# Reading nanobody substitutions against a copper chaperone

A surface that mixes carboxylates, nonpolar side chains and exposed backbone poses a chemical problem: a binder must displace water while giving the polar groups it buries new partners. Here that surface spans a helix, strands and loops of a Sinomicrobium copper chaperone, possibly a single domain of it, and the binder is a nanobody. All structures and binding effects below are computed, not measured.

Target: MKKEIPAIVEIFRTDITDPVRADICALVLSRHFPHAGIDFDLEDTDHILRIEDSDIDPEGIISVLKSMGITGDLL

Starting nanobody: EVQLAESGGGLVEPGGSLRLSCAASGRVIGVRIMGWGRQAPGKQRELVATIDPDGSTEYVDSVKGRFTISRDNAKNTVYLQMNSLKPEDTAVYYCNAVVSLGGGWHRPSWGQGTQVTVSS

Modelled complex:
């Protein structure tokens, strides 16, 4: 029997409404968290950021967002 | 998944020029922003230049006036023309892109990197 290392998924609400800013934000996050899966959904009313990794630091993600003038809240 | 393939790196003397290319391929609905980052030895990766689908560009201050980013939307290819190269431009240069996956989802991707060395 093999044990998998669990992946953690965290969902953040953001205030990003500009697709170009979302694209740049995604690139910046991927630079800071190079092993993370990063997806944005701007069509959702909560402007969802989805992060998937084996270990996630929500405060670190919120800090990177804040450095770009973006408010992020963990859901 | 999208594949990003860089080319054009190499060794060049200070003041020289190089042109980098990167093509995006794979299952994508559309390619949005494209660009270049670089990572110098012992430093963190930095964004160097970006170009959006309508051709609007941004550059890090240290390369303004020396580097020019361009794209060919029909080929999903981005280029970086690097002129007046300096030793501090020495780095691995990474292509990047944000792609549309459908349903409003956007995903960033980075290439494998190409080495640029500026040395006398």
């Amino acid at each position: 029997m093999k044990k998998e290392i669990p992946a953690i998924v965290e969902i953040f609400r953001t205030d990003i409404t500009d697709p170009v800013r979302a694209d740049i934000c995604a690139l910046v996050l991927s630079r800071h968290f190079p092993h993370a899966g990063i997806d944005f959904d701007l069509e959702d009313t909560d402007h969802i950021l989805r992060i998937e990794d084996s270990d996630i630091d929500p405060e670190g993600i919120i800090s990177v967002l804040k450095s770009m003038g973006i408010t992020g809240d963990l859901l | 998944e999208v594949q990003l393939a860089e080319s054009g790196g190499g060794l060049v003397e200070p003041g020289g020029s190089l042109r980098l290319s990167c093509a995006a391929s794979g299952r994508v609905i559309g390619v949005r922003i494209m660009g270049w980052g670089r990572q110098a030895p012992g430093k963190q990766r930095e964004l160097v230049a970006t170009i959006d689908p309508d051709g609007s560009t941004e550059y890090v201050d240290s390369v303004k006036g020396r580097f020019t980013i361009s794209r060919d939307n029909a080929k999903n290819t981005v280029y970086l023309q690097m002129n007046s190269l300096k030793p501090e431009d020495t780095a691995v240069y990474y292509c990047n892109a944000v792609v549309s996956l459908g349903g409003g989802w956007h995903r960033p991707s980075w290439g494998q990197g190409t080495q640029v060395t500026v040395s006398s």

Numbering runs sequentially along each chain rather than following an antibody scheme. Each trial modifies the working design, the best so far, and is compared with it. Substitutions are always in the binder.

## Trial 1: p.Arg32Leu/p.Gly103Arg/p.Ser109Asp

What happens when CDR1 loses a charge and CDR3 gains two?

Result: Predicted affinity decreases sharply, and no reliable pose emerges. Binder Arg32 had formed a salt bridge with target Asp23 and a hydrogen bond to the target's Pro19 backbone. Leucine can do neither, a plausible cause, although the changes at the lightly engaged Gly103 and Ser109 may contribute.

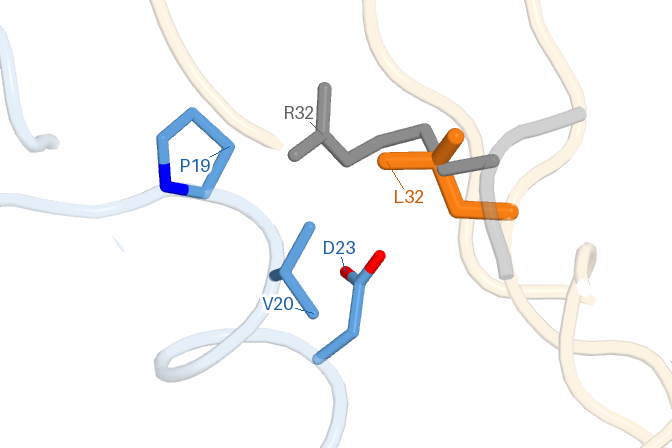
Close-up of p.Arg32Leu with target Pro19, Val20 and Asp23, showing the old side chain in gray, the new one in orange and target residues in blue. Throughout, dashed lines are the polar contacts of just the one model drawn; a bond that most other predictions lack is treated as absent in the text.

## Trial 2: p.Leu101Thr/p.Gly103Asn/p.Arg107Pro

How does CDR3 fare with two small polar residues and a proline?

Result: The variant scores far below the working design, with no dependable pose. Proline cannot replace the salt bridge from binder Arg107 to target Asp39, and it constrains the backbone. The other two positions only grazed the target, but their effects cannot be separated.

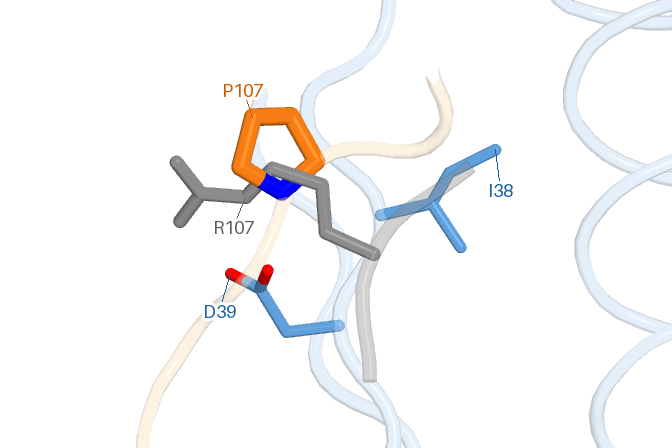
The p.Arg107Pro substitution, overlaid on the earlier pose, with target Ile38 and Asp39.

## Trial 3: p.Val98Pro/p.Gly104Asn

What follows from replacing a valine and a glycine in CDR3?

Result: The pair is expected to hurt greatly, leaving the pose uncertain. Binder Val98 had rested against target Asp23 and Leu27, while Gly104 skimmed target residues Phe40 to Glu43. Both replacements narrow the backbone's options and may distort the loop.

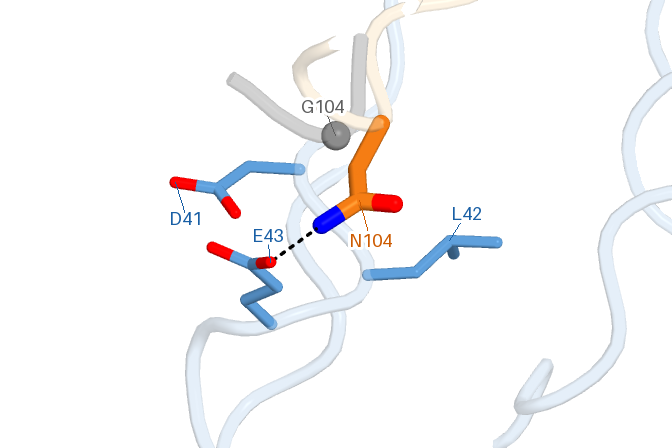
The p.Gly104Asn substitution beside target Asp41, Leu42 and Glu43.

## Trial 4: p.Ala97Glu/p.Val98Thr

What does added polarity do at the base of CDR3?

Result: Predicted affinity decreases steeply, without a credible pose. Both original residues lay by target Leu27, Ala97 only marginally. Polar groups probably suit this nonpolar spot poorly, and glutamate may also be repelled by target Asp23.

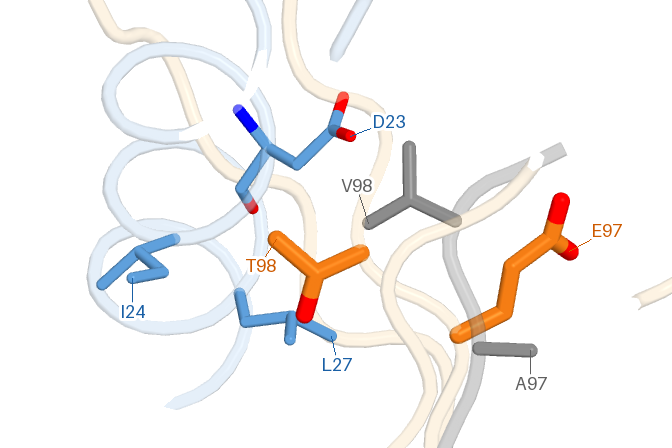
The p.Ala97Glu/p.Val98Thr pair, overlaid on the earlier pose, with target Asp23, Ile24 and Leu27.

## Trial 5: p.Trp105Tyr/p.Pro108Leu

How do tyrosine and leucine compare with tryptophan and proline in CDR3?

Result: The variant scores far above its parent and becomes the working design. Binder Tyr105 keeps tryptophan's packing on target Asp39, Phe40 and Asp41, gives up Arg50, and adds a hydrogen bond to Asp39. Leu108 retains contact with target Ala26 and Ile38 and forms a backbone hydrogen bond with Ile38, using an amide hydrogen that proline lacks. These bonds may outweigh the contacts lost with target Leu27 and Ser30, though neither substitution is isolated.

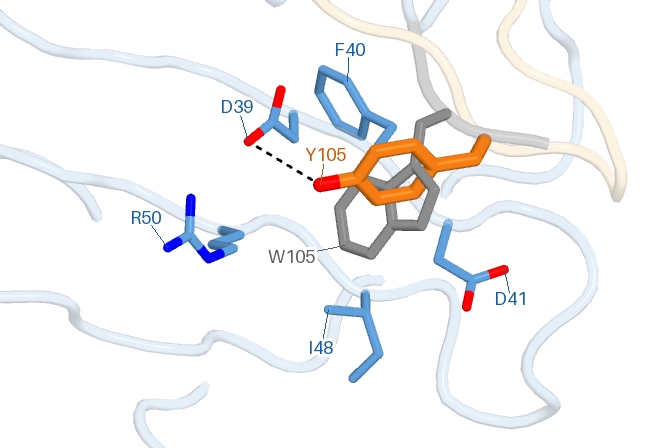
The p.Trp105Tyr substitution with target Asp39, Phe40, Asp41, Ile48 and Arg50.

## Trial 6: p.Arg32Glu/p.Gly103Leu/p.Gly104Ser

What comes of reversing a CDR1 charge and replacing two CDR3 glycines?

Result: The combination is expected to reduce affinity greatly, and no pose is convincing. Glutamate would set a negative charge against target Asp23. Binder Gly104, now hydrogen-bonded backbone to backbone with target Leu42, may also need a conformation that the larger residues disfavor.

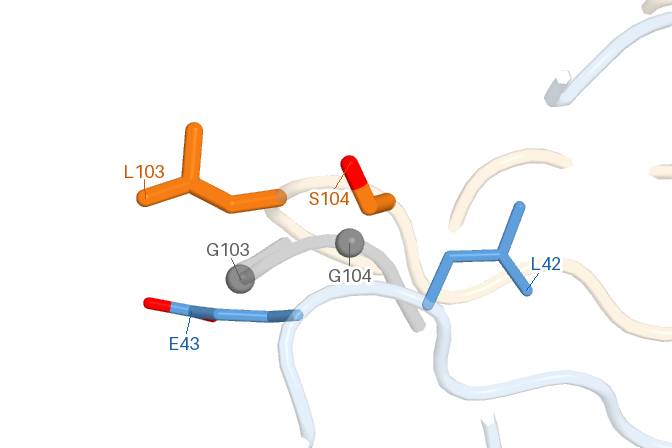
The p.Gly103Leu/p.Gly104Ser pair near target Leu42 and Glu43.

## Trial 7: p.Tyr105Trp/p.His106Arg/p.Leu108Pro

How do the original CDR3 tryptophan and proline perform alongside a new arginine?

Result: Predicted affinity decreases. Binder Arg106 gains a salt bridge with target Asp23, and Trp105 reaches target Arg50 again. However, the hydrogen bonds from binder position 105 to Asp39, 108 to Ile38 and 104 to Leu42 disappear. An extra charge pair apparently does not compensate.

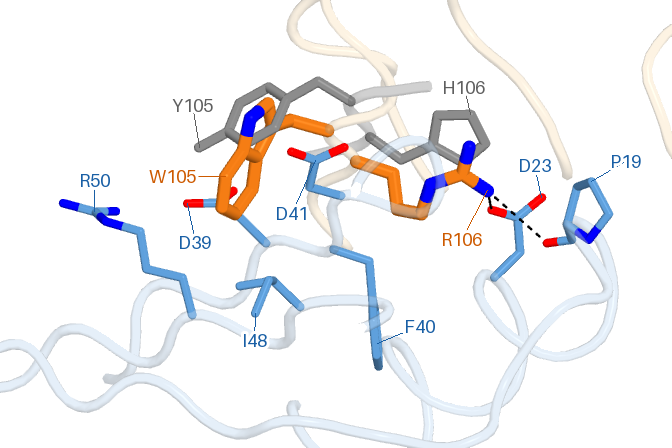
The p.Tyr105Trp/p.His106Arg pair with target residues including Pro19, Asp23, Asp39 and Phe40.

## Trial 8: p.Val98Ile/p.His106Thr

What if one CDR3 side chain grows and another shrinks?

Result: This variant scores above the working design and replaces it. Binder Ile98 reaches target Leu27 as well as Asp23, plausibly improving nonpolar packing. Thr106 gives up histidine's contact with target Pro19 but preserves the backbone hydrogen bond with Phe40. Either change could supply the gain.

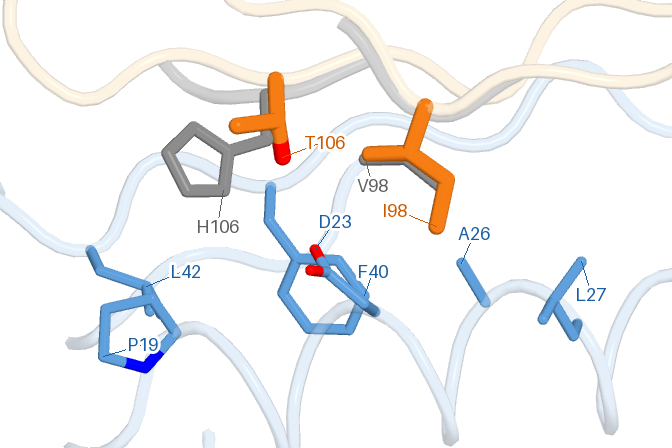
The p.Val98Ile/p.His106Thr pair with target residues including Pro19, Asp23, Leu27 and Phe40.

## Trial 9: p.Gly104Ser/p.Tyr105Leu/p.Leu108Pro

What is the effect of serine, leucine and proline along CDR3?

Result: They are expected to hurt severely, with no trustworthy pose. Leucine cannot make tyrosine's hydrogen bond to target Asp39, proline cannot donate to Ile38, and serine may disturb the pairing with Leu42. Proline alone is an unlikely explanation, since it appears here in earlier designs that do find a pose.

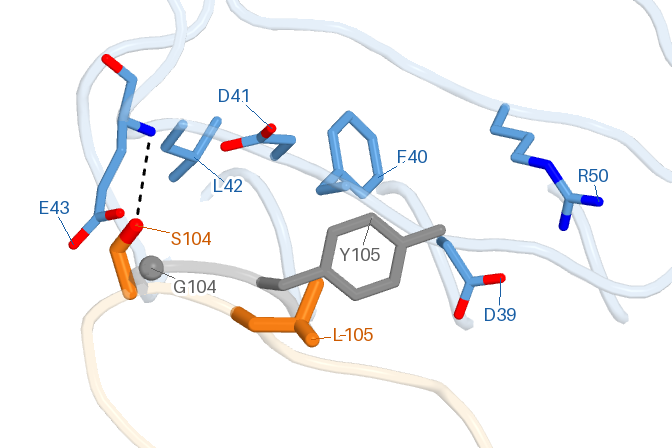
The p.Gly104Ser/p.Tyr105Leu pair with target Asp39 through Glu43 and Arg50.

## Trial 10: p.Arg32Lys/p.Tyr105Thr

What happens when CDR1 keeps its charge and CDR3 its hydroxyl on different side chains?

Result: Predicted affinity decreases greatly. Binder Lys32 retains the salt bridge with target Asp23 but loses arginine's packing there and on Pro19. Thr105 only brushes target Phe40 and Asp41, and its hydroxyl seems too close to the backbone to reach Asp39.

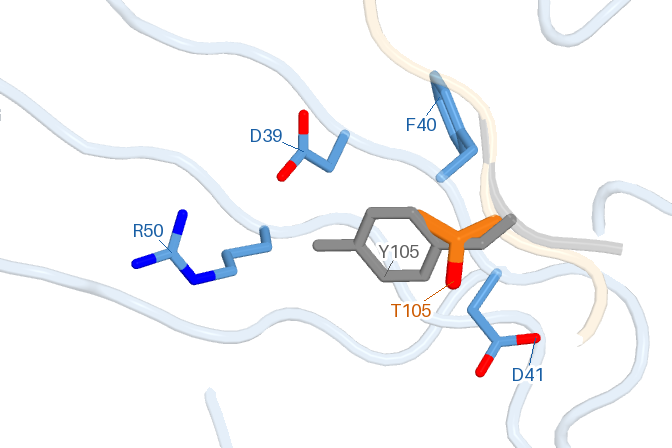
The p.Tyr105Thr substitution with target Asp39, Phe40, Asp41 and Arg50.

## Trial 11: p.Ile33Gly/p.Tyr105Ile

How does the design respond to glycine in CDR1 and isoleucine in CDR3?

Result: It scores below the working design. Glycine removes binder Ile33's packing on target Asp23 and Leu27, and neighboring Arg32 also loses packing. Ile105 touches target Asp41 but not Asp39, and the backbone bond to Leu42 vanishes. Both ends of the interface appear to loosen.

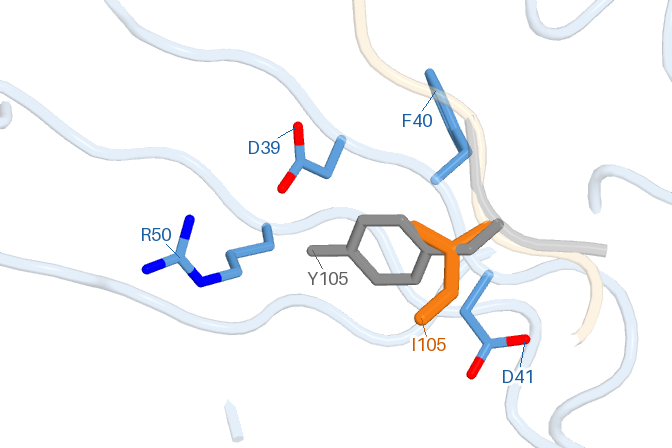
The p.Tyr105Ile substitution with target Asp39, Phe40, Asp41 and Arg50.

## Trial 12: p.Ile98Gly/p.Tyr105Lys

What do glycine and lysine bring to CDR3?

Result: The pair is expected to reduce affinity substantially. Binder Lys105 makes a salt bridge with target Asp41 but abandons Asp39. Gly98 leaves target Leu27 and scarcely meets Asp23. The new charge pair seems a poor trade for these losses.

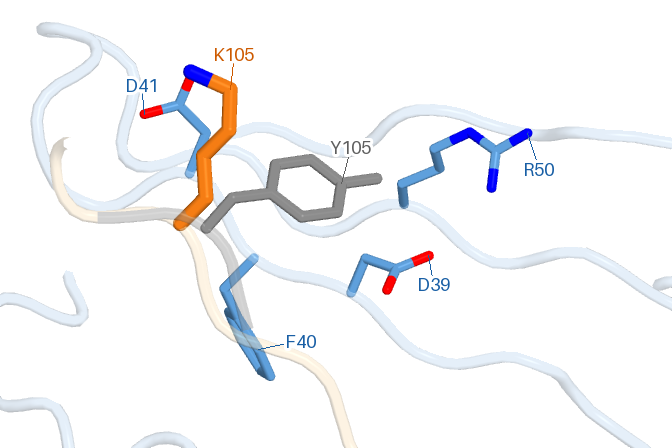
The p.Tyr105Lys substitution with target Asp39, Phe40, Asp41 and Arg50.

## Trial 13: p.Ile98Leu/p.Leu108Trp

What follows from reshaping two hydrophobic CDR3 residues?

Result: The variant scores far below the working design. Binder Leu98 keeps contact with target Asp23 but loses Leu27. Trp108 preserves the Ile38 backbone bond while exchanging target Ala26 for Leu27 and Ser30. Its bulk may shift the fit, but the contacts do not fully explain so large a drop.

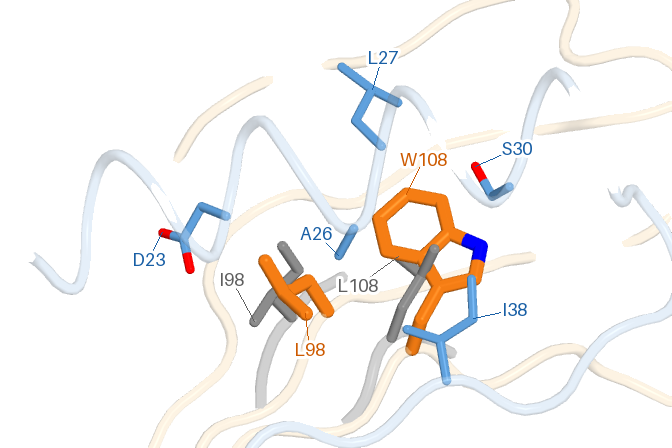
The p.Ile98Leu/p.Leu108Trp pair with target Asp23, Ala26, Leu27, Ser30 and Ile38.

## Trial 14: p.Arg32Lys/p.Tyr105Phe

How do two conservative substitutions, in CDR1 and CDR3, fare?

Result: Predicted affinity decreases sharply. Binder Lys32 still pairs with target Asp23, though it loses Pro19. Phe105 packs on target Asp41 but no longer engages Asp39. This suggests a role for tyrosine's hydroxyl, although lysine may share the blame.

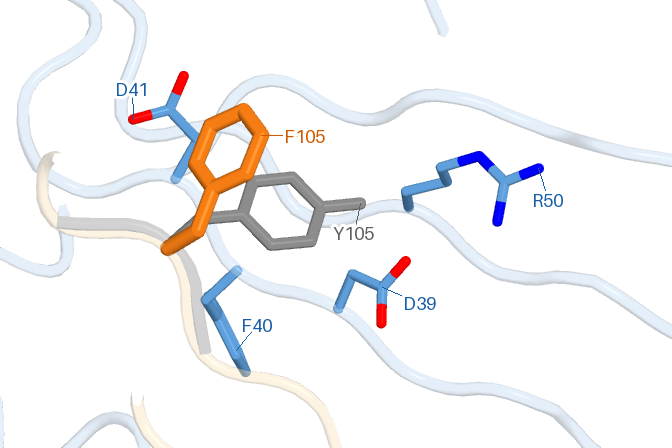
The p.Tyr105Phe substitution with target Asp39, Phe40, Asp41 and Arg50.

## Trial 15: p.Ile98Pro/p.Gly104Asp/p.Leu108Gly

What do proline, aspartate and glycine do to CDR3?

Result: They are expected to hurt heavily, and the pose is unresolved. Binder Ile98 and Leu108 had supplied nonpolar packing against the target helix. Replacing them probably weakens it, while Asp104 would bring negative charge near target Asp41 and Glu43.

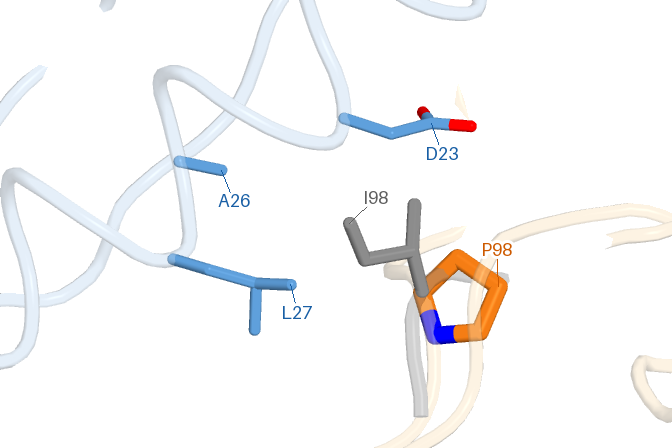
The p.Ile98Pro substitution, overlaid on the earlier pose, with target Asp23, Ala26 and Leu27.

## Trial 16: p.Ser56Asn/p.Glu58Arg/p.Ser100Leu

What comes of changing two CDR2 residues and one in CDR3?

Result: The set is expected to enhance affinity and becomes the working design. None of these positions holds a steady target contact before or after, and binder Arg32 loses its packing on target Pro19, so contacts do not explain the gain. A more positive binder might suit this acidic surface, but that is conjecture.

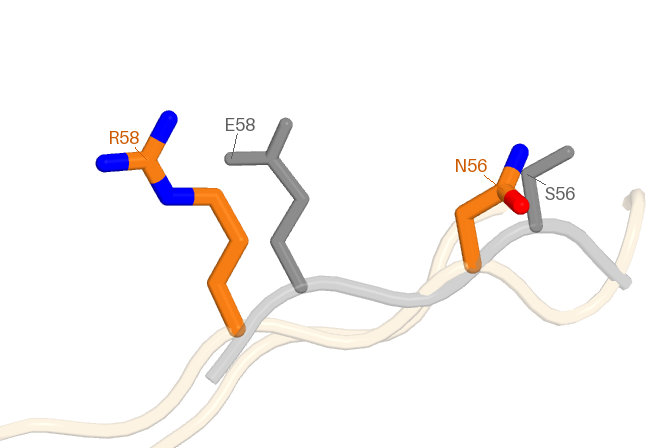
The p.Ser56Asn/p.Glu58Arg pair, with no target residue close enough to draw.

## Trial 17: p.Arg32Lys/p.Gly102Ser

What is the effect of lysine in CDR1 paired with serine in CDR3?

Result: The variant scores far below the working design and has no reliable pose. Binder Arg32 had bridged to target Asp23, whereas Gly102 had no lasting contact. Lysine may hold the aspartate less well than arginine's forked head, yet it keeps that bridge in trials 10 and 14, so serine's effect on loop shape may also matter.

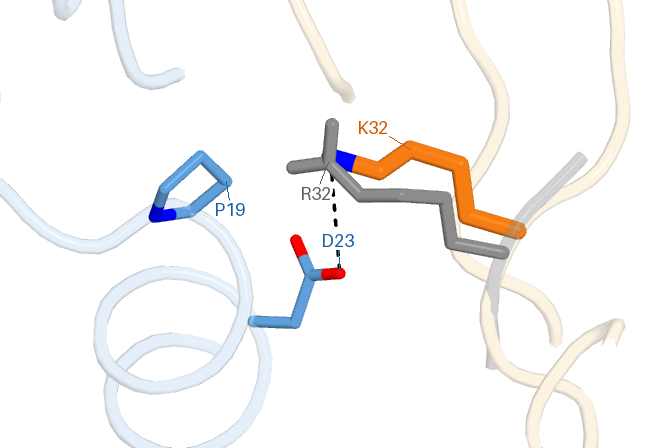
The p.Arg32Lys substitution with target Pro19 and Asp23.

## The overall best design

The design from trial 16, which also carries the substitutions from trials 5 and 8, scores far above the starting nanobody and has a confidently predicted interface.

Final sequence: EVQLAESGGGLVEPGGSLRLSCAASGRVIGVRIMGWGRQAPGKQRELVATIDPDGNTRYVDSVKGRFTISRDNAKNTVYLQMNSLKPEDTAVYYCNAIVLLGGGYTRLSWGQGTQVTVSS

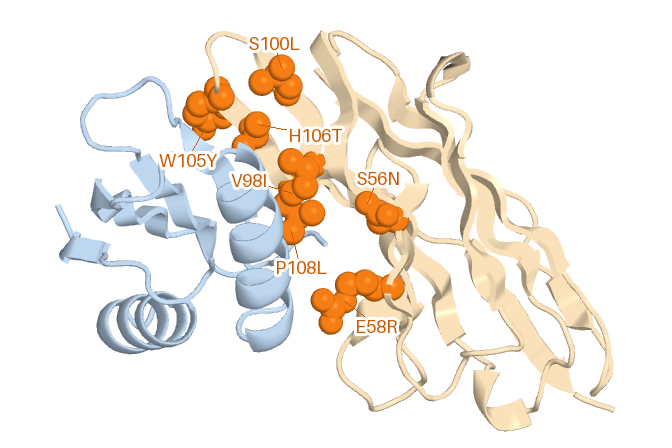
The whole final complex, with the target in pale blue, the binder in pale orange and side chains that differ from the start as orange spheres.

## What this target wants from a binder

The predictions favor a CDR3 that pairs with the target's backbone: binder Gly104 with Leu42, Thr106 with Phe40, and Leu108 with Ile38. They favor arginines at binder positions 32 and 107, facing target Asp23 and Asp39, and tyrosine at 105, whose ring packs on Asp39 and Asp41 while it hydrogen-bonds to Asp39. Medium-sized aliphatic residues suit the helix around target Asp23, Ala26 and Leu27, with isoleucine at binder 33 and 98 and leucine at 108. Framework Arg45 adds a hydrogen bond to the target's Pro34 backbone.

The predictions argue against replacing Arg32, even with lysine, replacing Tyr105 or the glycines at 102 to 104, and placing proline or glycine at 98 or 108, or tryptophan at 108. Every trial combines substitutions, so these preferences are inferred from patterns rather than from isolated changes.